# Replacements in an antibody Fv against a thioesterase domain

The binder covered one face of a helix, the acidic loop after it and a neighbouring strand on a thioesterase domain-containing protein from Hyphomicrobiales. Every structure and outcome here was a computed prediction, and none was measured at the bench.

Target sequence: MGIVHGGWLLTFADYCLFVTARTASDPDEIVTISMNSEFVGMTFPSQRVEAKAEIVRAGRSLIFVRGLVSGLKGPILNFSGVAKVVPNKKISP

Starting Fv: VH: EVQLVESGGGLVQPGGSLRLSCAASEFTLSNYPMSWVRQAPGKGLEWVSVIFLLNLIFYADSVKGRFTISRDSSKNTLYLQMNSLRAEDTAVYYCARNDGFNRFDYWGQGTLVTVSS VL: DIQMTQPPSPLFASVGDRVTITCRASQSIRRRVAWYQQKPGKAPKLLIYKANELQSGVPSRFSGSGSETEFTLTISSLQPDDFATYYCQQYFGVKTTFGQGTKVEIK

A model of the two together, with the target as the first chain:
Amino acid sequence: MGIVHGGWLLTFADYCLFVTARTASDPDEIVTISMNSEFVGMTFPSQRVEAKAEIVRAGRSLIFVRGLVSGLKGPILNFSGVAKVVPNKKISP
Amino acid sequence: EVQLVESGGGLVQPGGSLRLSCAASEFTLSNYPMSWVRQAPGKGLEWVSVIFLLNLIFYADSVKGRFTISRDSSKNTLYLQMNSLRAEDTAVYYCARNDGFNRFDYWGQGTLVTVSS
Amino acid sequence: DIQMTQPPSPLFASVGDRVTITCRASQSIRRRVAWYQQKPGKAPKLLIYKANELQSGVPSRFSGSGSETEFTLTISSLQPDDFATYYCQQYFGVKTTFGQGTKVEIK
Repeated sequence: MGIVHGGWLLTFADYCLFVTARTASDPDEIVTISMNSEFVGMTFPSQRVEAKAEIVRAGRSLIFVRGLVSGLKGPILNFSGVAKVVPNKKISP
Repeated sequence: EVQLVESGGGLVQPGGSLRLSCAASEFTLSNYPMSWVRQAPGKGLEWVSVIFLLNLIFYADSVKGRFTISRDSSKNTLYLQMNSLRAEDTAVYYCARNDGFNRFDYWGQGTLVTVSS
Repeated sequence: DIQMTQPPSPLFASVGDRVTITCRASQSIRRRVAWYQQKPGKAPKLLIYKANELQSGVPSRFSGSGSETEFTLTISSLQPDDFATYYCQQYFGVKTTFGQGTKVEIK
């Protein structure tokens, strides 16, 4: 089985968490501070995967997200995580 | 100035396929999330799909399994492959740049897709 | 999916009027609402985001308010250039949705 599939899936899930949480952090940026995951299925090289994610709660400084990565045969990775809102400094062009 | 130009629209029968293109200029398309938004004649706006960096892709439920969003960085072009077309897919299809917060700061002028017998 | 509801079109108004357009979300979306202006044959233009923040280059006669489920777009003194259709957008999460649009027409 591919030796980096698990790591890539975690990177993919973290990015999914990032893009989802960022919709609630405007204009501030975010960083992932924790993520929990369960590998519940297998994937193969070149298999397309899909993700679903939702905001569970968006507070002033913390945004909670949960999601699922799926492939052709069903769920692959269940995840949840927390993003921290990072106060944004004005940046000149 | 930032420009997005859609093409590939036309008349197609139900069950048919069509591929839309969106050529970007004055910015690197692969550095921004990109979306398709459609508008049926005389109706409102409906989000269709988004492609983020790392090819993270989301679809509206109404098109999932039938439409495929993709891009070609070498051509600075976004695509929408539409299969198994239905009458309700008839719309002007807009290519839109996502500002990173899921709002659309630049739009093309749209290309019309008509699905009719 | 989160539904966005706008009142039926058209809304008739005269130049100089204060115009208020409302938008309701089917669940709380905090302040994650954007407003777009669309003129016939043209693409939409982003006006307001985060319920009340003006996009760069948008005239100050446009303002927005609201939170949770109820939102408004206000044009303090309608100008000839403001006759258009206005859409609200929720962007709470990745799957975004728009209201049906409210067309502002000359009385």

Numbering runs sequentially along each chain, without an antibody numbering scheme. Each mutant was built on the best design so far, called the template, and compared with it.

## The CDR loops along the helix

The predicted affinity conferred by light-chain Y91T, in CDR-L3, trailed the template's by a wide margin. The tyrosine had only grazed target T23 and D26, yet with threonine no reliable pose emerged. Such faint contacts did not explain the loss, and the starting design stayed as the template.

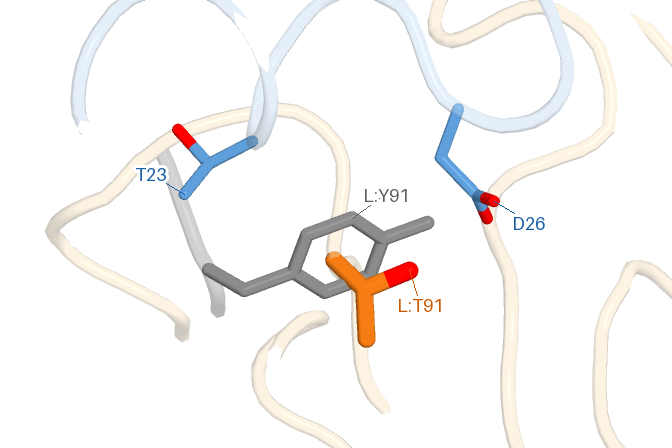
Light-chain Y91T near target T23 and D26, with the old side chain gray, the new one orange and target residues blue. Dashes in these pictures mark polar contacts in a single prediction; the text follows the consensus of the predictions, so the two can differ.

Next came heavy-chain L53Q in CDR-H2 with light-chain F92M in CDR-L3, predicted to bind more loosely than the template. The leucine had rested on target Y15 and hydrogen-bonded to it through its own backbone, while the phenylalanine lay against target I55 and A58. The mutant could not be placed with confidence. Either a polar amide or a more flexible side chain might have weakened these nonpolar contacts.

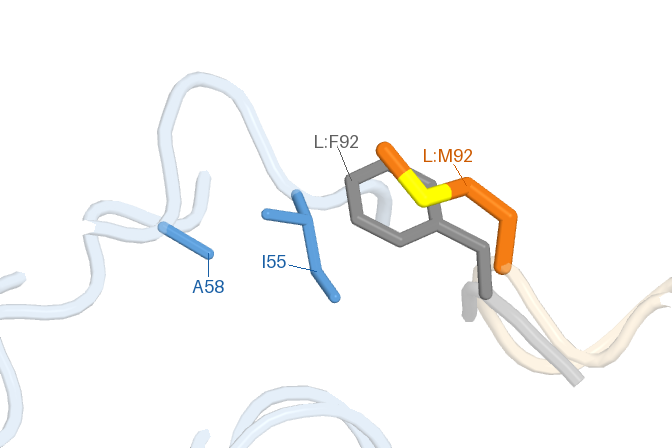
Light-chain F92M laid onto the earlier pose, beside target I55 and A58.

Carrying heavy-chain L56M in CDR-H2 and F101L in CDR-H3, the binder was severely impaired in predicted binding. Heavy-chain L56 had nestled among target F12, Y15, C16 and V19, and heavy-chain F101 had covered target R22, D26 and P27. Both replacements kept the hydrophobicity but changed the shape, and without a dependable pose their effects could not be separated.

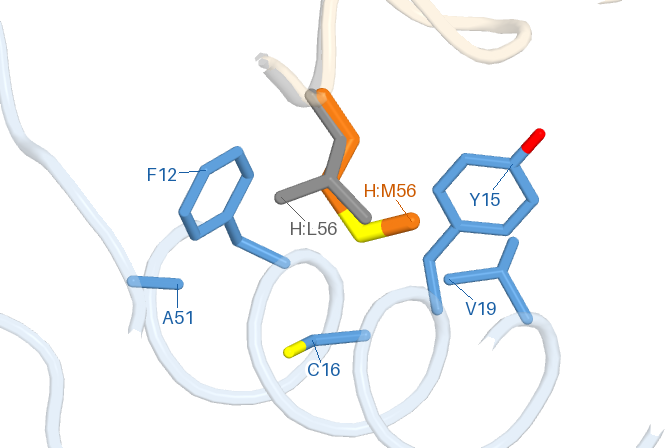
Heavy-chain L56M overlaid on the earlier pose, among target F12, Y15, C16, V19 and A51.

Taken alone, light-chain G93I in CDR-L3 was expected to bind far less tightly than the template. The glycine backbone had hydrogen-bonded to target T23, and the mutant found no convincing pose. A branched side chain plausibly did not fit so close to the helix.

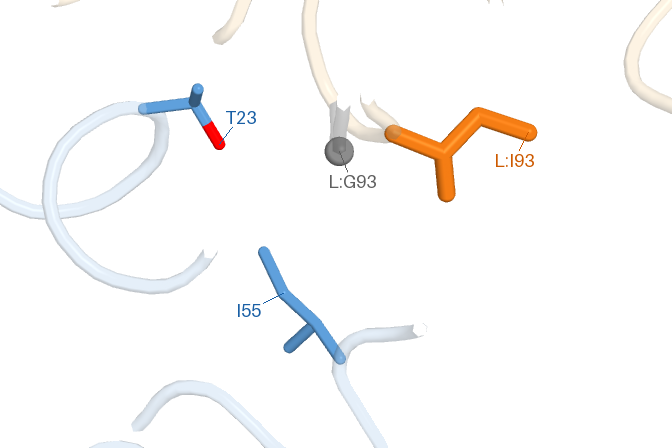
Light-chain G93I laid onto the earlier pose, near target T23 and I55.

## The strand and the neighbouring helix

The modelled affinity conferred by heavy-chain F58Y in CDR-H2 and light-chain R30K in CDR-L1 exceeded the template's. The phenylalanine had leaned on target K52, whereas the tyrosine hydrogen-bonded to the backbone of target A51. The lysine made no lasting contact, giving up the arginine's packing and backbone hydrogen bond at target A58. A hydroxyl suits exposed strand backbone, though the tyrosine was never tested alone. This mutant became the template.

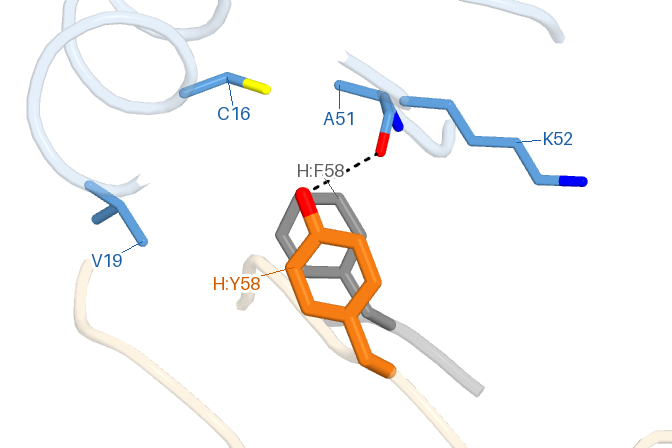
Heavy-chain F58Y with target C16, V19, A51 and K52.

Light-chain G93A followed, and the prediction was much looser binding. In this template the glycine only brushed target T23, yet one added methyl group left no trustworthy pose. Together with the isoleucine result, that suggested CDR-L3 needed either the empty space or a backbone conformation that glycine adopts most easily.

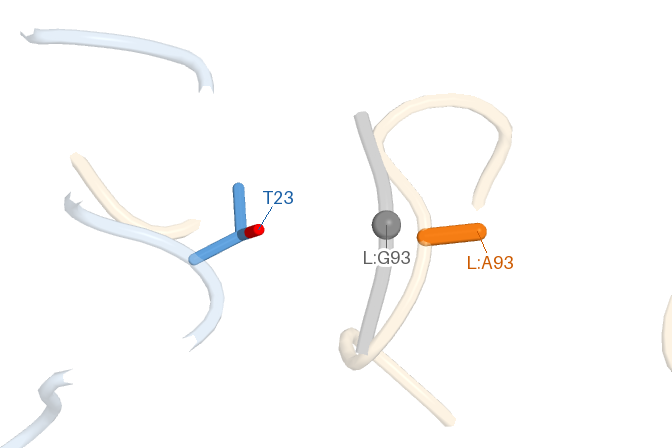
Light-chain G93A overlaid on the earlier pose, next to target T23.

With heavy-chain L53W and L54M in CDR-H2, the binder was greatly impaired in computed binding. Both leucines had sat against target Y15, with a backbone hydrogen bond from the first. The indole may have been too bulky there, but no reliable pose was available to show it, and the methionine could also have contributed.

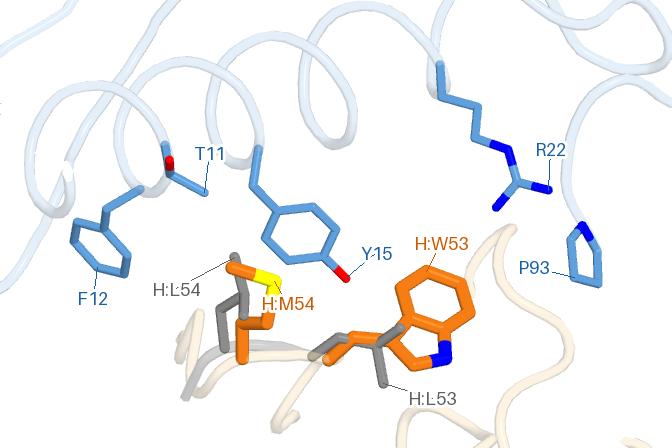
Heavy-chain L53W and L54M laid onto the earlier pose, with target T11, F12, Y15, R22 and P93.

The mutant combining heavy-chain L56M with light-chain R32K in CDR-L1 and V94L in CDR-L3 was expected to bind more tightly than the template. The arginine had hydrogen-bonded to the backbone of target T23, A24 and D26. The lysine bonded to that of target R22 and S25 instead and formed a salt bridge with target D28, as did light-chain K50. Light-chain L94 reached target T20, where the valine had only skimmed target V19.

Meanwhile the methionine held only target C16 and V19, and heavy-chain R103 lost its salt bridge to target D26. The new charge pairs and the longer side chain on the helix may have outweighed those losses. All three replacements were carried forward.

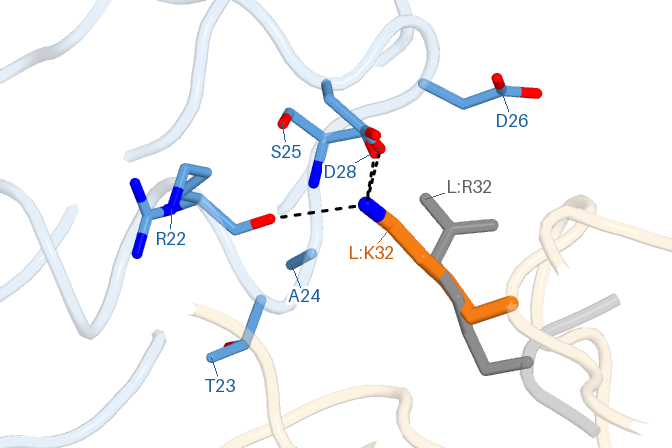
Light-chain R32K with target R22, T23, A24, S25, D26 and D28.

## CDR-H2 and the hydrophobic helix face

The predicted affinity conferred by heavy-chain F52L in CDR-H2 and light-chain Y91F fell short of the template's. The leucine met target Y15 and V19 just as the phenylalanine had, and light-chain residue 91 still only grazed target T23. The contacts offered no clear explanation, though either the lost ring or the lost hydroxyl could have mattered.

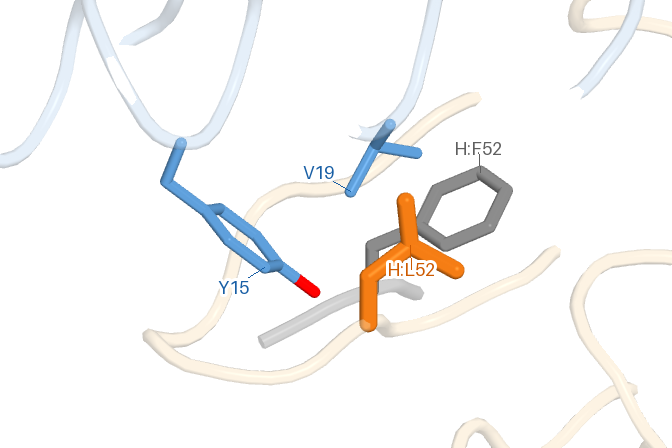
Heavy-chain F52L against target Y15 and V19.

Then came the reversion heavy-chain M56L, predicted to be tighter than the template. The methionine had touched target C16 and V19, while the leucine spread across target F12, Y15, C16 and A51, and light-chain L94 picked up target V19. Leucine apparently filled this patch better, which implied that the earlier triple mutant had gained despite its methionine. The reversion was kept.

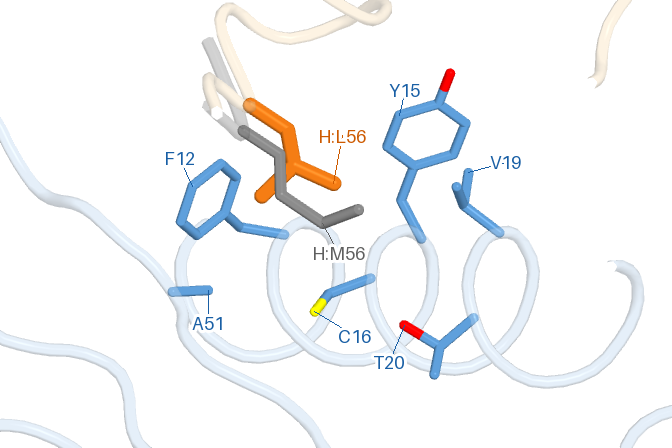
Heavy-chain M56L among target F12, Y15, C16, V19, T20 and A51.

Carrying heavy-chain F52Y, L56W and G100D (in CDR-H3) plus light-chain Y91K, the binder was improved in modelled binding. The tryptophan kept the leucine's contacts, added target V19 and A53, and hydrogen-bonded to the backbone of target A51, while heavy-chain Y58 moved its bond to the backbone of target A53. An indole offers both a broad nonpolar face and a hydrogen-bond donor, which suits a site between helix and strand.

The aspartate exchanged the glycine's backbone hydrogen bond to target R22 for a salt bridge. It also lay near the like-charged target D28, to which heavy-chain N102 now hydrogen-bonded. Heavy-chain Y52 and light-chain K91 made the same contacts as their predecessors. No single replacement could be credited, and all four entered the template.

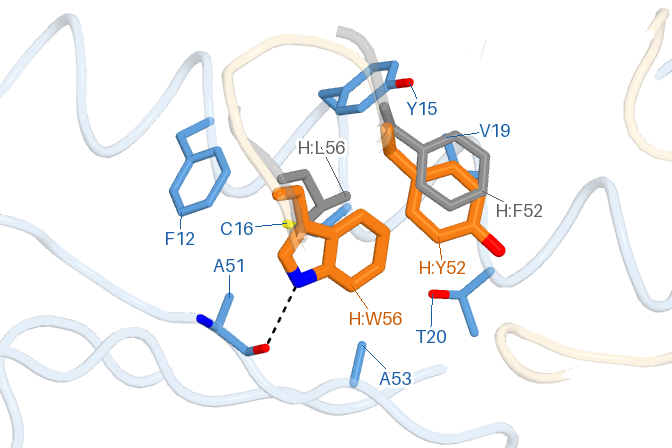
Heavy-chain L56W and F52Y with target F12, Y15, C16, V19, T20, A51 and A53.

## The acidic loop and its surroundings

Taken together, light-chain K32S and L94V were expected to bind about as tightly as the template. The serine traded the lysine's contacts with target A24, S25 and D28 for a hydrogen bond to the backbone of target T23. The valine kept target T20 but lost V19 and A53. The pose shifted, and new packing by heavy-chain D100 on target R22 and heavy-chain F101 on target D26 may have compensated. The template was left unchanged.

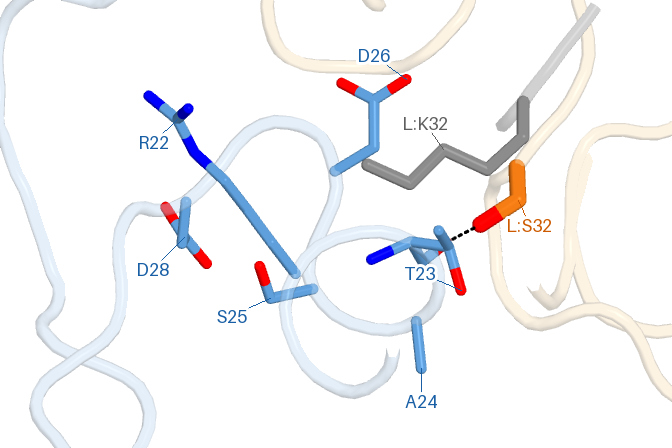
Light-chain K32S with target R22, T23, A24, S25, D26 and D28.

The computed affinity conferred by heavy-chain Y52R and light-chain K32R lay far below the template's. The tyrosine had covered target Y15 and V19, the lysine had paired with target D28, and the mutant had no credible pose. Earlier templates had accommodated light-chain R32, so a charge on the hydrophobic helix face was the likelier problem, though this was not isolated.

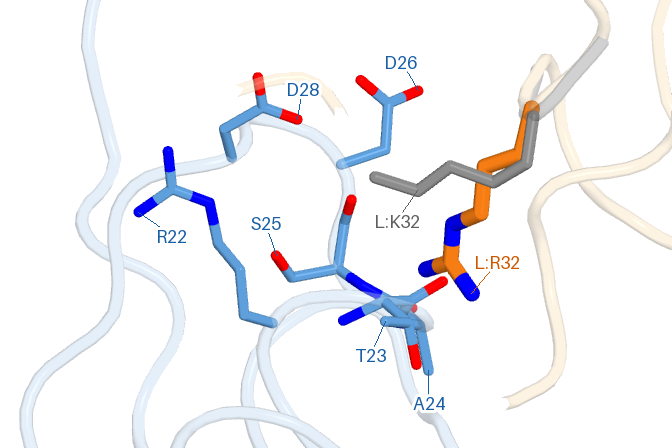
Light-chain K32R overlaid on the earlier pose, with target R22 to D26 and D28.

Next were heavy-chain W56Y and F101Y with light-chain R31H in CDR-L1 and F92Y, predicted to be much looser than the template. Heavy-chain Y56 hydrogen-bonded to target T20 but lost target F12, A53 and the backbone bond to A51. Heavy-chain Y101 let go of target V19, R22 and T23, and light-chain Y92 left target A24 and I55. The histidine rested on target P27 in place of the arginine's salt bridge to target D26, and the heavy-chain D100 salt bridge also vanished. The damage probably came from several of these losses together.

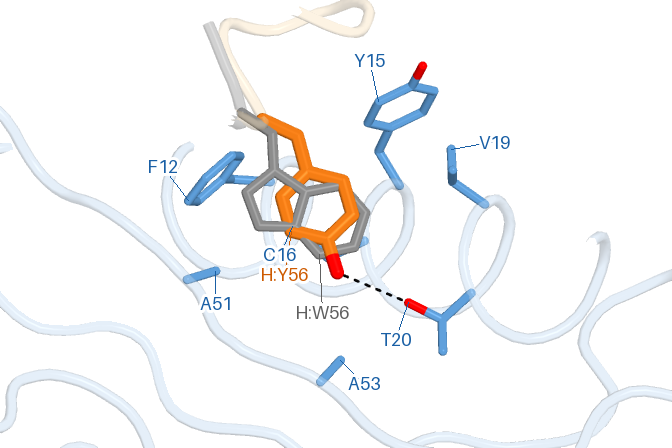
Heavy-chain W56Y among target F12, Y15, C16, V19, T20, A51 and A53.

With heavy-chain L53P and F101H and light-chain K30F and T96S, the binder was heavily impaired in predicted binding. Proline, which has no backbone NH, still touched target Y15 but lost the hydrogen bond. The histidine swapped packing on the helix for a hydrogen bond to target D28. Light-chain K30 had by then been bonding to the backbone of target A24 and G59, whereas the phenylalanine could only lie against target A24 and A58. Light-chain residue 96 made no persistent contact in either form. The lost backbone bonds and helix packing were plausible causes.

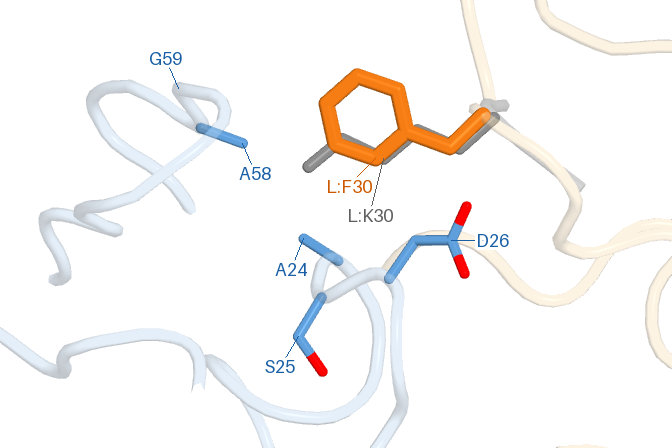
Light-chain K30F with target A24, S25, D26, A58 and G59.

## The two ends of the helix

The mutant with heavy-chain L54Y and light-chain E53Q (in CDR-L2), K91H and F92S was expected to bind far less tightly than the template. The tyrosine kept the leucine's contacts with target F12 and Y15. Light-chain residue 53 stayed clear of the target, and the histidine merely brushed target D26. The serine gave up the phenylalanine's hold on target A24 and I55, the pose shifted, and heavy-chain Y58 lost its bond to the strand. Removing that nonpolar ring may have contributed to the drop.

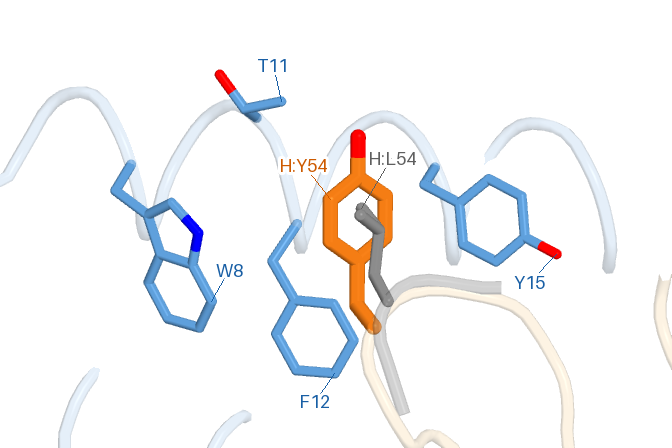
Heavy-chain L54Y near target W8, T11, F12 and Y15.

The modelled affinity conferred by heavy-chain D100F trailed the template's by a long way. The salt bridge to target R22 gave way to a backbone hydrogen bond, heavy-chain F101 lost target V19, and heavy-chain N102 lost target D28. Relieving the like-charge approach to target D28 did not make up for this. Glycine had served in earlier templates without a salt bridge, so the ring's bulk may have mattered as well as the missing charge.

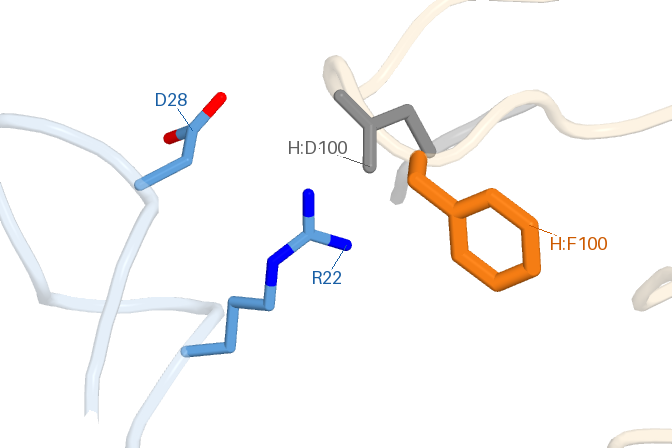
Heavy-chain D100F between target R22 and D28.

Heavy-chain L54N and D100N with light-chain R31F and F92W gave a prediction of much looser binding. The replacements removed the charges that had paired with target R22 and D26, put a polar amide where leucine had met target F12 and Y15, and enlarged the ring that had lain on target A24 and I55. No dependable pose emerged, and any of them could have been responsible.

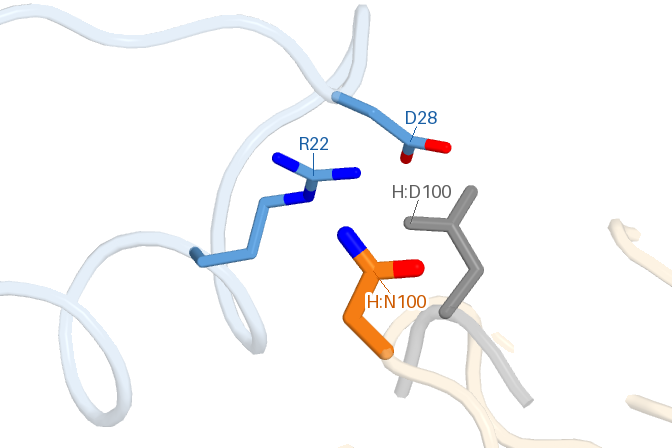
Heavy-chain D100N laid onto the earlier pose, with target R22 and D28.

## What this target wants from a binder

The best design carried heavy-chain F52Y, L56W, F58Y and G100D with light-chain R30K, R32K, Y91K and V94L. It was predicted to bind far better than the starting Fv, with a confidently modelled interface.

Final Fv: VH: EVQLVESGGGLVQPGGSLRLSCAASEFTLSNYPMSWVRQAPGKGLEWVSVIYLLNWIYYADSVKGRFTISRDSSKNTLYLQMNSLRAEDTAVYYCARNDDFNRFDYWGQGTLVTVSS VL: DIQMTQPPSPLFASVGDRVTITCRASQSIKRKVAWYQQKPGKAPKLLIYKANELQSGVPSRFSGSGSETEFTLTISSLQPDDFATYYCQQKFGLKTTFGQGTKVEIK

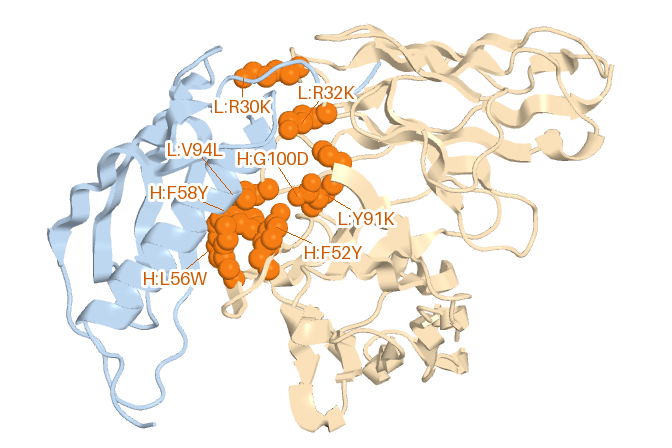
The final complex, with the target pale blue, the binder pale orange and side chains that differ from the start as orange spheres.

The predictions favored broad nonpolar coverage of target F12, Y15, C16 and V19. In the heavy chain that meant an aromatic ring at 52, leucines at 53 and 54, and tryptophan at 56, where leucine also beat methionine. Heavy-chain W56 and Y58 added hydrogen bonds to the strand backbone at target A51 and A53. Heavy-chain F101 and light-chain F92 and L94 extended the packing along the helix and toward target I55, although most of these preferences came from combined replacements.

Around the loop they favored complementary charges: heavy-chain D100 against target R22, light-chain R31 against target D26, and light-chain K32 and K50 against target D28, with light-chain K30 bonding to nearby backbone. Light-chain K32 and L94 were negotiable, since shortening both left predicted binding about the same.

The clearest things to avoid, each tested alone, were alanine or isoleucine in place of light-chain G93, threonine at light-chain 91 and phenylalanine at heavy-chain 100. Every mutant that replaced heavy-chain L53, L54 or F101, or light-chain R31 or F92, was also predicted to be weaker, though always alongside other changes.